The target was an HTH marR-type domain-containing protein from Actinomycetes.

Target sequence: MTSARSMPDDQHVDERDVVVYLGLLMSQARDLILASRHPLRPSQFRVISMVPYDAGVSMTDLAERVGMTKQGVGQFVSGLVESGHLAIEEDPDDRRRRVVTRTQRGNEVTAELAWMLEGLEETWAKQVGERRYAQFRRTLEEIALR

Starting minibinder sequence: SRELARRIERLEREIERRFRAWEAQPDSDRKKGTLAILDFLGEEARVVAINLEGARNDDDLDAVDRMLRQVETALKVLAEPPPLQ

Modelled complex:
Amino acid sequence: MTSARSMPDDQHVDERDVVVYLGLLMSQARDLILASRHPLRPSQFRVISMVPYDAGVSMTDLAERVGMTKQGVGQFVSGLVESGHLAIEEDPDDRRRRVVTRTQRGNEVTAELAWMLEGLEETWAKQVGERRYAQFRRTLEEIALR
Amino acid sequence: SRELARRIERLEREIERRFRAWEAQPDSDRKKGTLAILDFLGEEARVVAINLEGARNDDDLDAVDRMLRQVETALKVLAEPPPLQ
């Protein structure tokens, strides 16, 4: 049985598929995080990073910041409290209110990850030049945040 | 709701299927980049599932639906691996 060429030619996929390049950049960040043995999963980091460094936030406000339901973010907060990265405390301005705060360990872990990601961006800027990287970053923000 | 739960389960199965299919491919930049995205999407699908478990009202369900559509859309952009020879 002779088969006609019915499938797209794979030779052109890399030239047209910006998603591959985005995935390769994501893989570099992932490799860096794995090598560092960072304790937080990306979803946990997303939650803890929205808790202020030096203040509390209500569960309702945190849910809005993260883009989760209140009950959904509550499950993440419970896990982060159990692991020692967050705490639930009384609001010093209203003892009947409860707020989520970062512990010292939570602050250290989030700062460490932020520092590692900044270092990765410095590596990219070194590869292509600071001016070119700044332009690339601005363009990416305009596209991603539209 | 039961519809959202079925969509999430289907999404999780499809992400896993695609991950396994790409793992079987010869090493390439396309394989490495695609697997990284699929790993990320798997984590996002888990987040959606957690939020569905906690949903209490229609506003919560609307938020879950929006989250789910984002992951479903992102998965549609990824190419399938070519057939193995």

All structures and binding outcomes described here came from a predictive model, and none was measured.

The first step changed binder Gly33 to Ala and Glu43 to Asp, both in helix 2. Gly33 had only grazed target Val20, Gly23 and Leu24, while Glu43 had a salt bridge to target Arg41 and a hydrogen bond to target Ser43. Computed binding went up, and both mutations were kept. Ala33 packed against the residues glycine had grazed, and Asp43 preserved the salt bridge while adding a hydrogen bond to the Ser43 backbone. A gap-filling methyl group and a shorter acid could each have helped, but their contributions could not be separated.

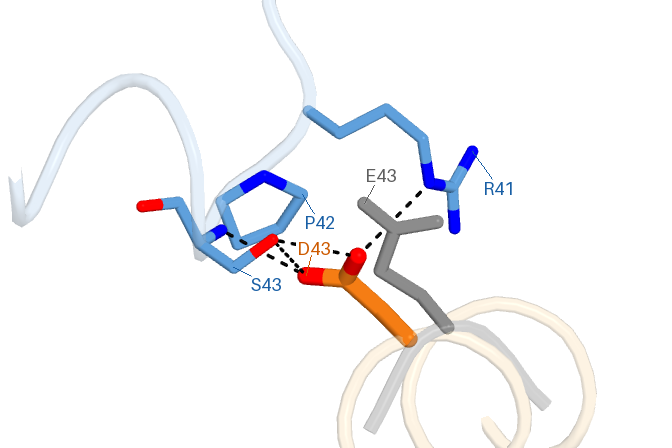
Binder Glu43 to Asp beside target Arg41, Pro42 and Ser43, with the old side chain gray, the new one orange and the target's residues blue. Here and below, any dashes link polar atoms that lie close in one sampled model; the text follows the consensus of the predictions, so the two can differ.

The second step changed binder Ala63 to Ile in helix 3, where the alanine had no consistent contact with the target. The predicted effect was positive, and the mutation was carried forward. Ile63 reached Met68 and Thr69 in a target loop. The larger nonpolar side chain probably buried surface that alanine was too short to cover.

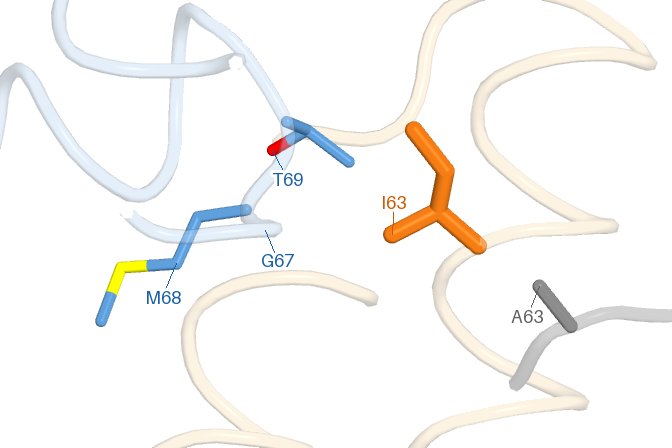
Binder Ala63 to Ile near target Gly67, Met68 and Thr69.

Next came binder Arg56 to Glu and Val77 to Ile. Arg56, in a loop, had rested against target Gln71, and Val77, in helix 3, had brushed target Val19. The pair was predicted to be neutral and was not kept. Glu56 formed a hydrogen bond to Gln71, while Ile77 remained at the margin. A hydrogen bond at an exposed edge may gain little, because water can supply a similar one.

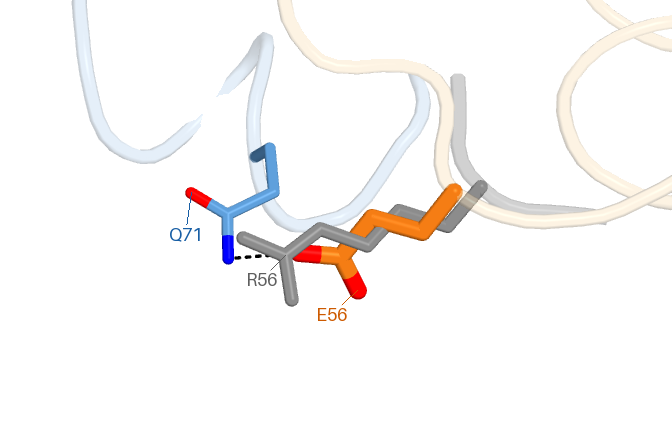
Binder Arg56 to Glu beside target Gln71.

The fourth step changed binder Ile63 to Met, replacing the side chain that lay against target Met68 and Thr69. Computed binding stayed level with the best design so far, so isoleucine remained. Met63 held on to Met68 but no longer packed against Thr69. This suggested that the position needed enough nonpolar length to reach Met68, with some freedom in shape.

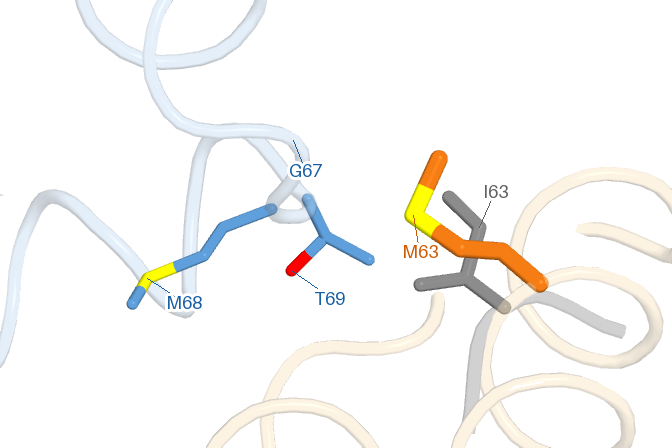
Binder Ile63 to Met near target Gly67, Met68 and Thr69.

Binder Asp29 to Tyr followed, in helix 2. The aspartate had touched target Leu24 and formed a salt bridge with target Arg16. By the model, the variant was about as likely to bind as before, and it was set aside. Tyr29 retained the Leu24 contact without the salt bridge, so that charge pair appeared dispensable, at least with an aromatic ring in its place.

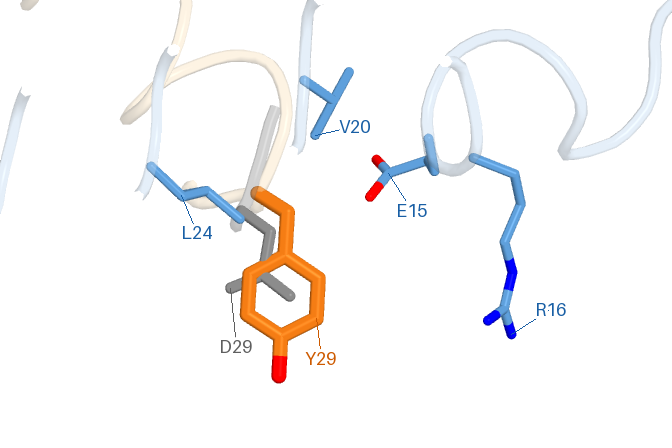
Binder Asp29 to Tyr among target Glu15, Arg16, Val20 and Leu24.

In the sixth step the mutation was binder Ile50 to Ala, at a helix 2 position that had packed against target Gln75 and Phe76. The variant was predicted to bind more weakly and was dropped. Ala50 made only glancing contact with target Gly72 and Gln75 and no longer reached Phe76. Shortening the side chain probably left a gap beside the aromatic ring, giving up useful hydrophobic packing.

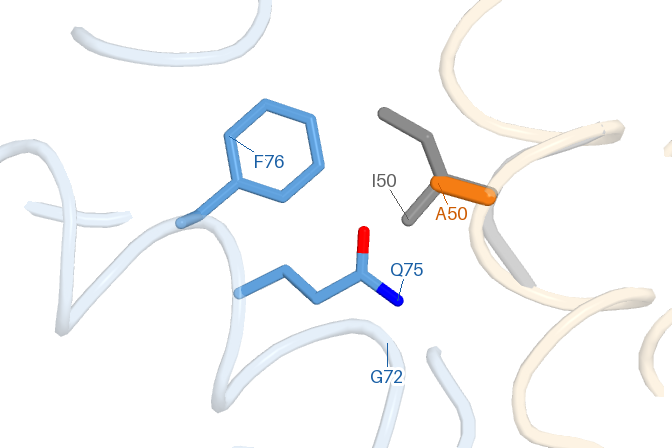
Binder Ile50 to Ala facing target Gly72, Gln75 and Phe76.

The seventh step combined binder Thr34 to Tyr with Met67 to Leu. Thr34, in helix 2, had no lasting target contact, and Met67, in helix 3, had lightly touched target Gly67 and Met68. This design was predicted to bind more tightly and became the best design so far, with both mutations retained. Tyr34 packed against target Val19, whereas Leu67 only skimmed Gly67. Nearby, binder Arg66 gained a hydrogen bond to the backbone of target Gly67. Covering Val19 with a ring was a plausible source of the gain, although a subtle repacking around Leu67 could also have contributed.

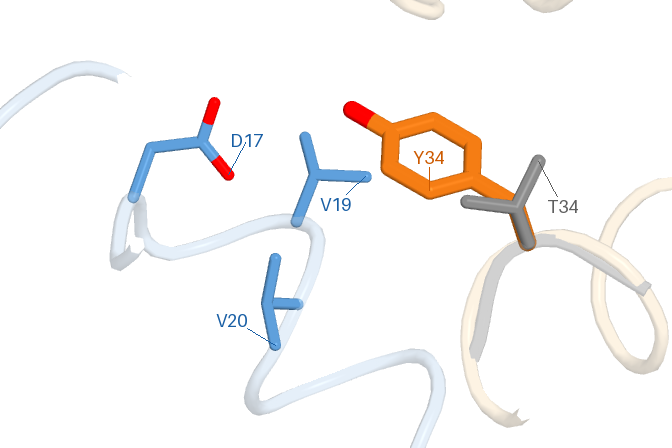
Binder Thr34 to Tyr near target Asp17, Val19 and Val20.

Binder Glu44 to Pro and Glu53 to Ile were then made together in helix 2. Glu44 had formed a salt bridge with target Arg46, while Glu53 had just reached target Gln75. Computed binding went down, and neither mutation was kept. Both new residues lacked steady contact with the target. Proline was the likelier cause, since it removed the charge pair and, having no backbone amide hydrogen, tends to disrupt a helix, but it was not tested alone.

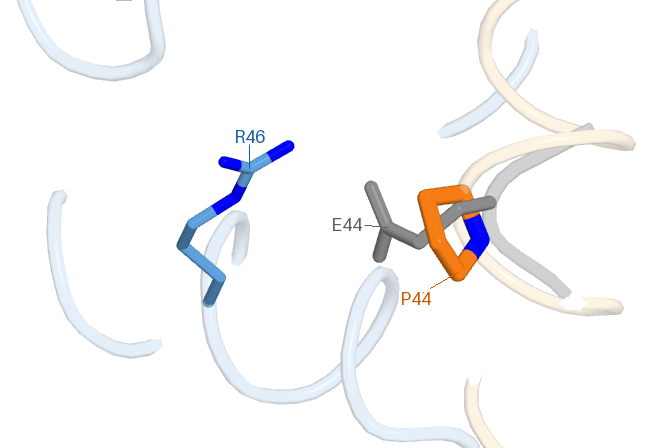
Binder Glu44 to Pro opposite target Arg46.

The ninth step changed binder Ala33 to His and Gly54 to Ser. Ala33 had sat against target Val20, Gly23 and Leu24, and Gly54 had grazed target Gln71. The predicted effect was strongly negative, and the pair was discarded. His33 packed only against Gly23, and binder Asp29 and Lys32 lost contacts nearby. Ser54 touched Gln71 and formed hydrogen bonds to target Thr69 and the Gly72 backbone. Histidine may have been too bulky for the close approach of the helices, though the serine could have shared the blame despite its new bonds.

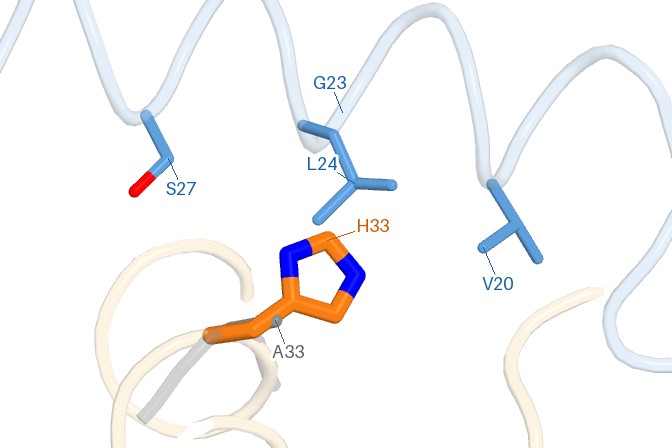
Binder Ala33 to His near target Val20, Gly23, Leu24 and Ser27, with the old binder superimposed on the new pose.

The tenth step paired binder Asp43 to Asn with Asn51 to Met. Asp43 had engaged target Arg41 and Ser43, while Asn51, further along helix 2, had packed against target Met68 and Thr69 and formed hydrogen bonds to the side chain and backbone of Thr69. By the model, this design was far less likely to bind, and it was not kept. Asn43 had no stable target contact, and Met51 preserved the packing but lacked the hydrogen bonds. Losing polar anchors at separate sites probably explained the large drop, though the share of each was unknown.

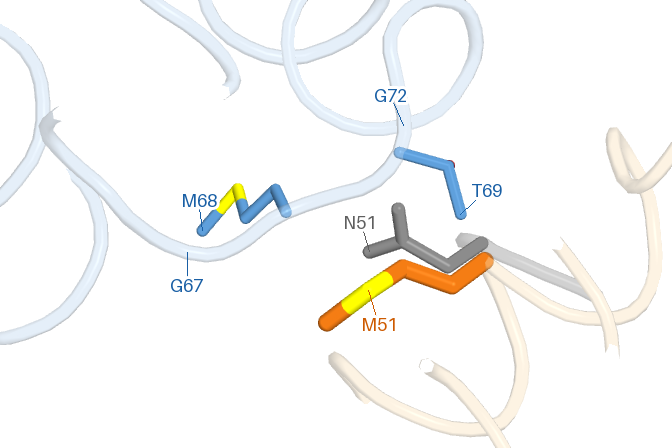
Binder Asn51 to Met among target Gly67, Met68, Thr69 and Gly72.

Next were binder Asp39 to Ile and Asn51 to Gln. Asp39, in helix 2, had a salt bridge to target Arg30, and Asn51 had its hydrogen bonds to target Thr69. The combination was predicted to be deleterious and was left behind. Ile39 still touched that arginine but could not pair with its charge. Gln51 kept the Thr69 hydrogen bonds and reached target Gly72, while binder Val47 lost contact with target Met68. The missing salt bridge, a poorer fit of the longer amide, or both could have been responsible.

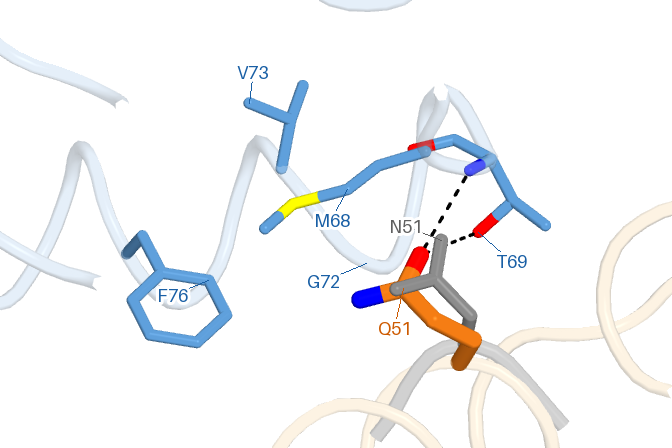
Binder Asn51 to Gln among target Met68, Thr69, Gly72, Val73 and Phe76.

The twelfth step changed binder Glu53 to His, where the glutamate had made only slight contact with target Gln75. Computed binding was essentially unchanged, and Glu53 stayed. His53 did not settle against the target. The position therefore seemed peripheral, which added indirect support for proline as the cause of the loss in the eighth step.

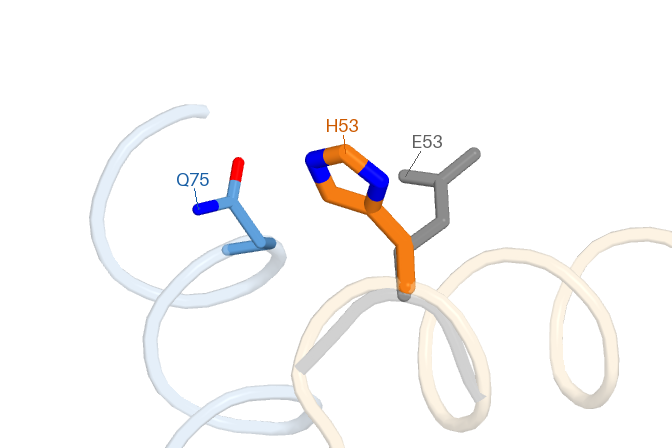
Binder Glu53 to His near target Gln75.

The thirteenth step made binder Ala33 to Val and Asp43 to Arg. The alanine had fitted against target Val20, Gly23 and Leu24, and the aspartate had bonded to target Arg41 and Ser43. The variant was predicted to bind much more weakly, and both mutations were dropped. Arg43 placed a positive charge near Arg41, presumably turning attraction into repulsion. Val33 added contact with target Val19, but binder Lys32 and Ala36 lost contact with target Ser27, hinting that the extra bulk displaced the helix. Either mutation could have been costly.

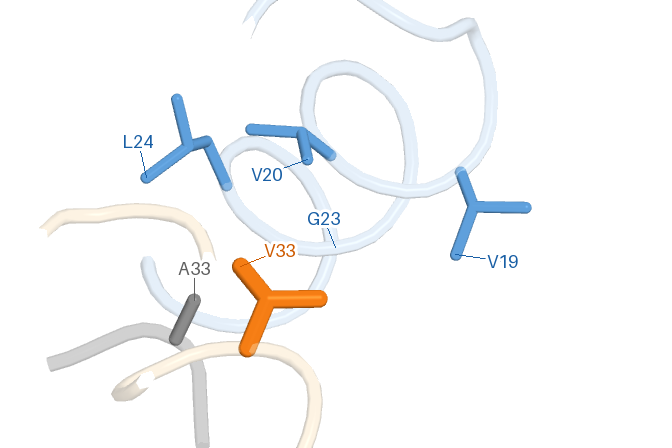
Binder Ala33 to Val against target Val19, Val20, Gly23 and Leu24.

Binder Glu44 to Asp then shortened the acid that had paired with target Arg46. The predicted effect was negligible, and glutamate was retained. Asp44 formed the same salt bridge, probably because the long, flexible arginine could meet an acid of either length.

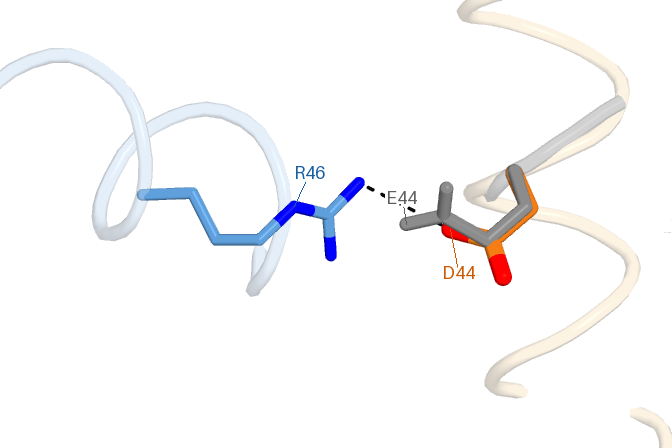
Binder Glu44 to Asp opposite target Arg46.

The fifteenth step changed binder Arg56 to Lys. In the best design so far, this arginine only brushed target Gln71. The mutation was predicted to be neutral and was not adopted. Lys56 leaned against Gln71 more fully. Since glutamate had also been tolerated here, the charge of this loop position appeared to matter little.

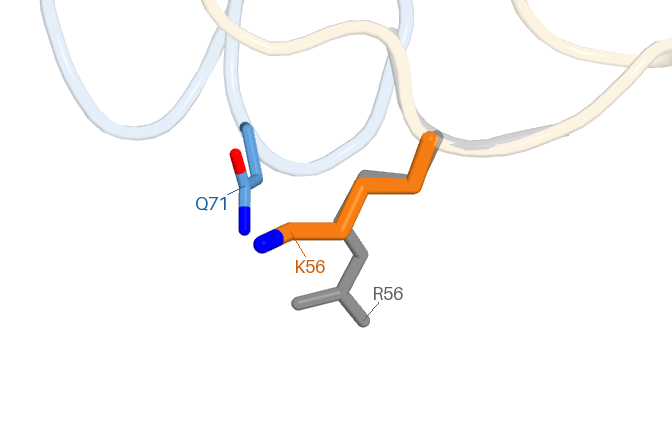
Binder Arg56 to Lys beside target Gln71.

The sixteenth step changed binder Val47 to Ile in helix 2, where valine had packed against target Met68 and Phe76. Computed binding fell, and valine was kept. Ile47 maintained those contacts and also touched target Ser43, while binder Asp43 lost its hydrogen bonds to that serine. The added carbon probably crowded the neighboring polar site, so extra packing came at the expense of a more useful interaction.

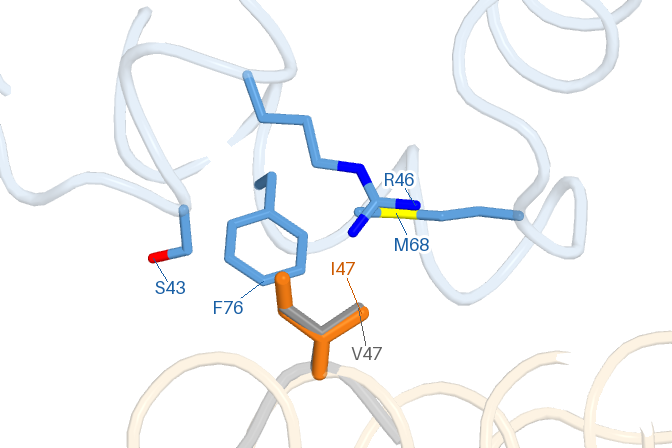
Binder Val47 to Ile among target Ser43, Arg46, Met68 and Phe76.

The best design overall emerged from the seventh step and carried Gly33 to Ala, Thr34 to Tyr, Glu43 to Asp, Ala63 to Ile and Met67 to Leu. By the model, it was far more likely to bind than the starting design, and its interface was predicted with confidence.

Final minibinder sequence: SRELARRIERLEREIERRFRAWEAQPDSDRKKAYLAILDFLGDEARVVAINLEGARNDDDLDIVDRLLRQVETALKVLAEPPPLQ

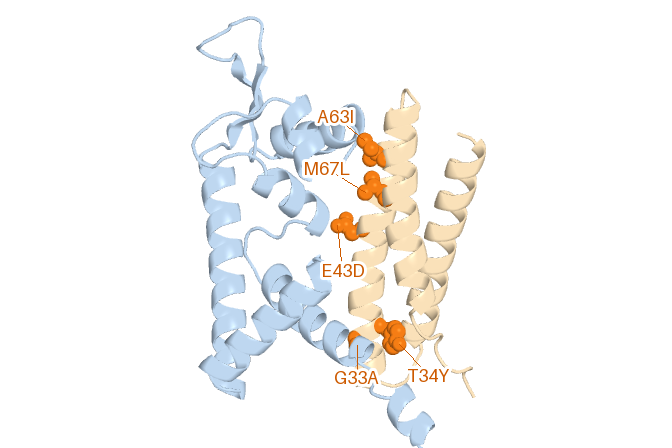
The whole final complex, with the target pale blue, the binder pale orange and the side chains that differ from the start as orange spheres.

Taken together, the predictions favored a binder whose helix 2 carried most of the interface, with closely sized nonpolar side chains. Near one end, they favored a small Ala33 against target Val20, Gly23 and Leu24, beside Tyr34 covering target Val19, although neither was tested alone. Binder Ile37 and Phe40 lay against target Met26 but were never varied. Single mutations gave firmer evidence around target Met68 and Phe76, where the model preferred valine to isoleucine at binder position 47, isoleucine to alanine at 50, and a sizeable hydrophobe such as isoleucine or methionine at 63 in helix 3.

Among polar contacts, the favored designs placed acids at binder positions 39, 43 and 44, facing target Arg30, Arg41 and Arg46, with either acid serving at 44. They also kept binder Asn51 hydrogen-bonded to target Thr69. Binder positions 29, 53 and 56 tolerated substitution. The predictions argued against crowding at 47 or trimming at 50 and, less certainly because those mutations came in pairs, against side chains larger than alanine at 33, proline within helix 2, replacing Asn51, and removing or reversing the negative charges opposite the target's arginines.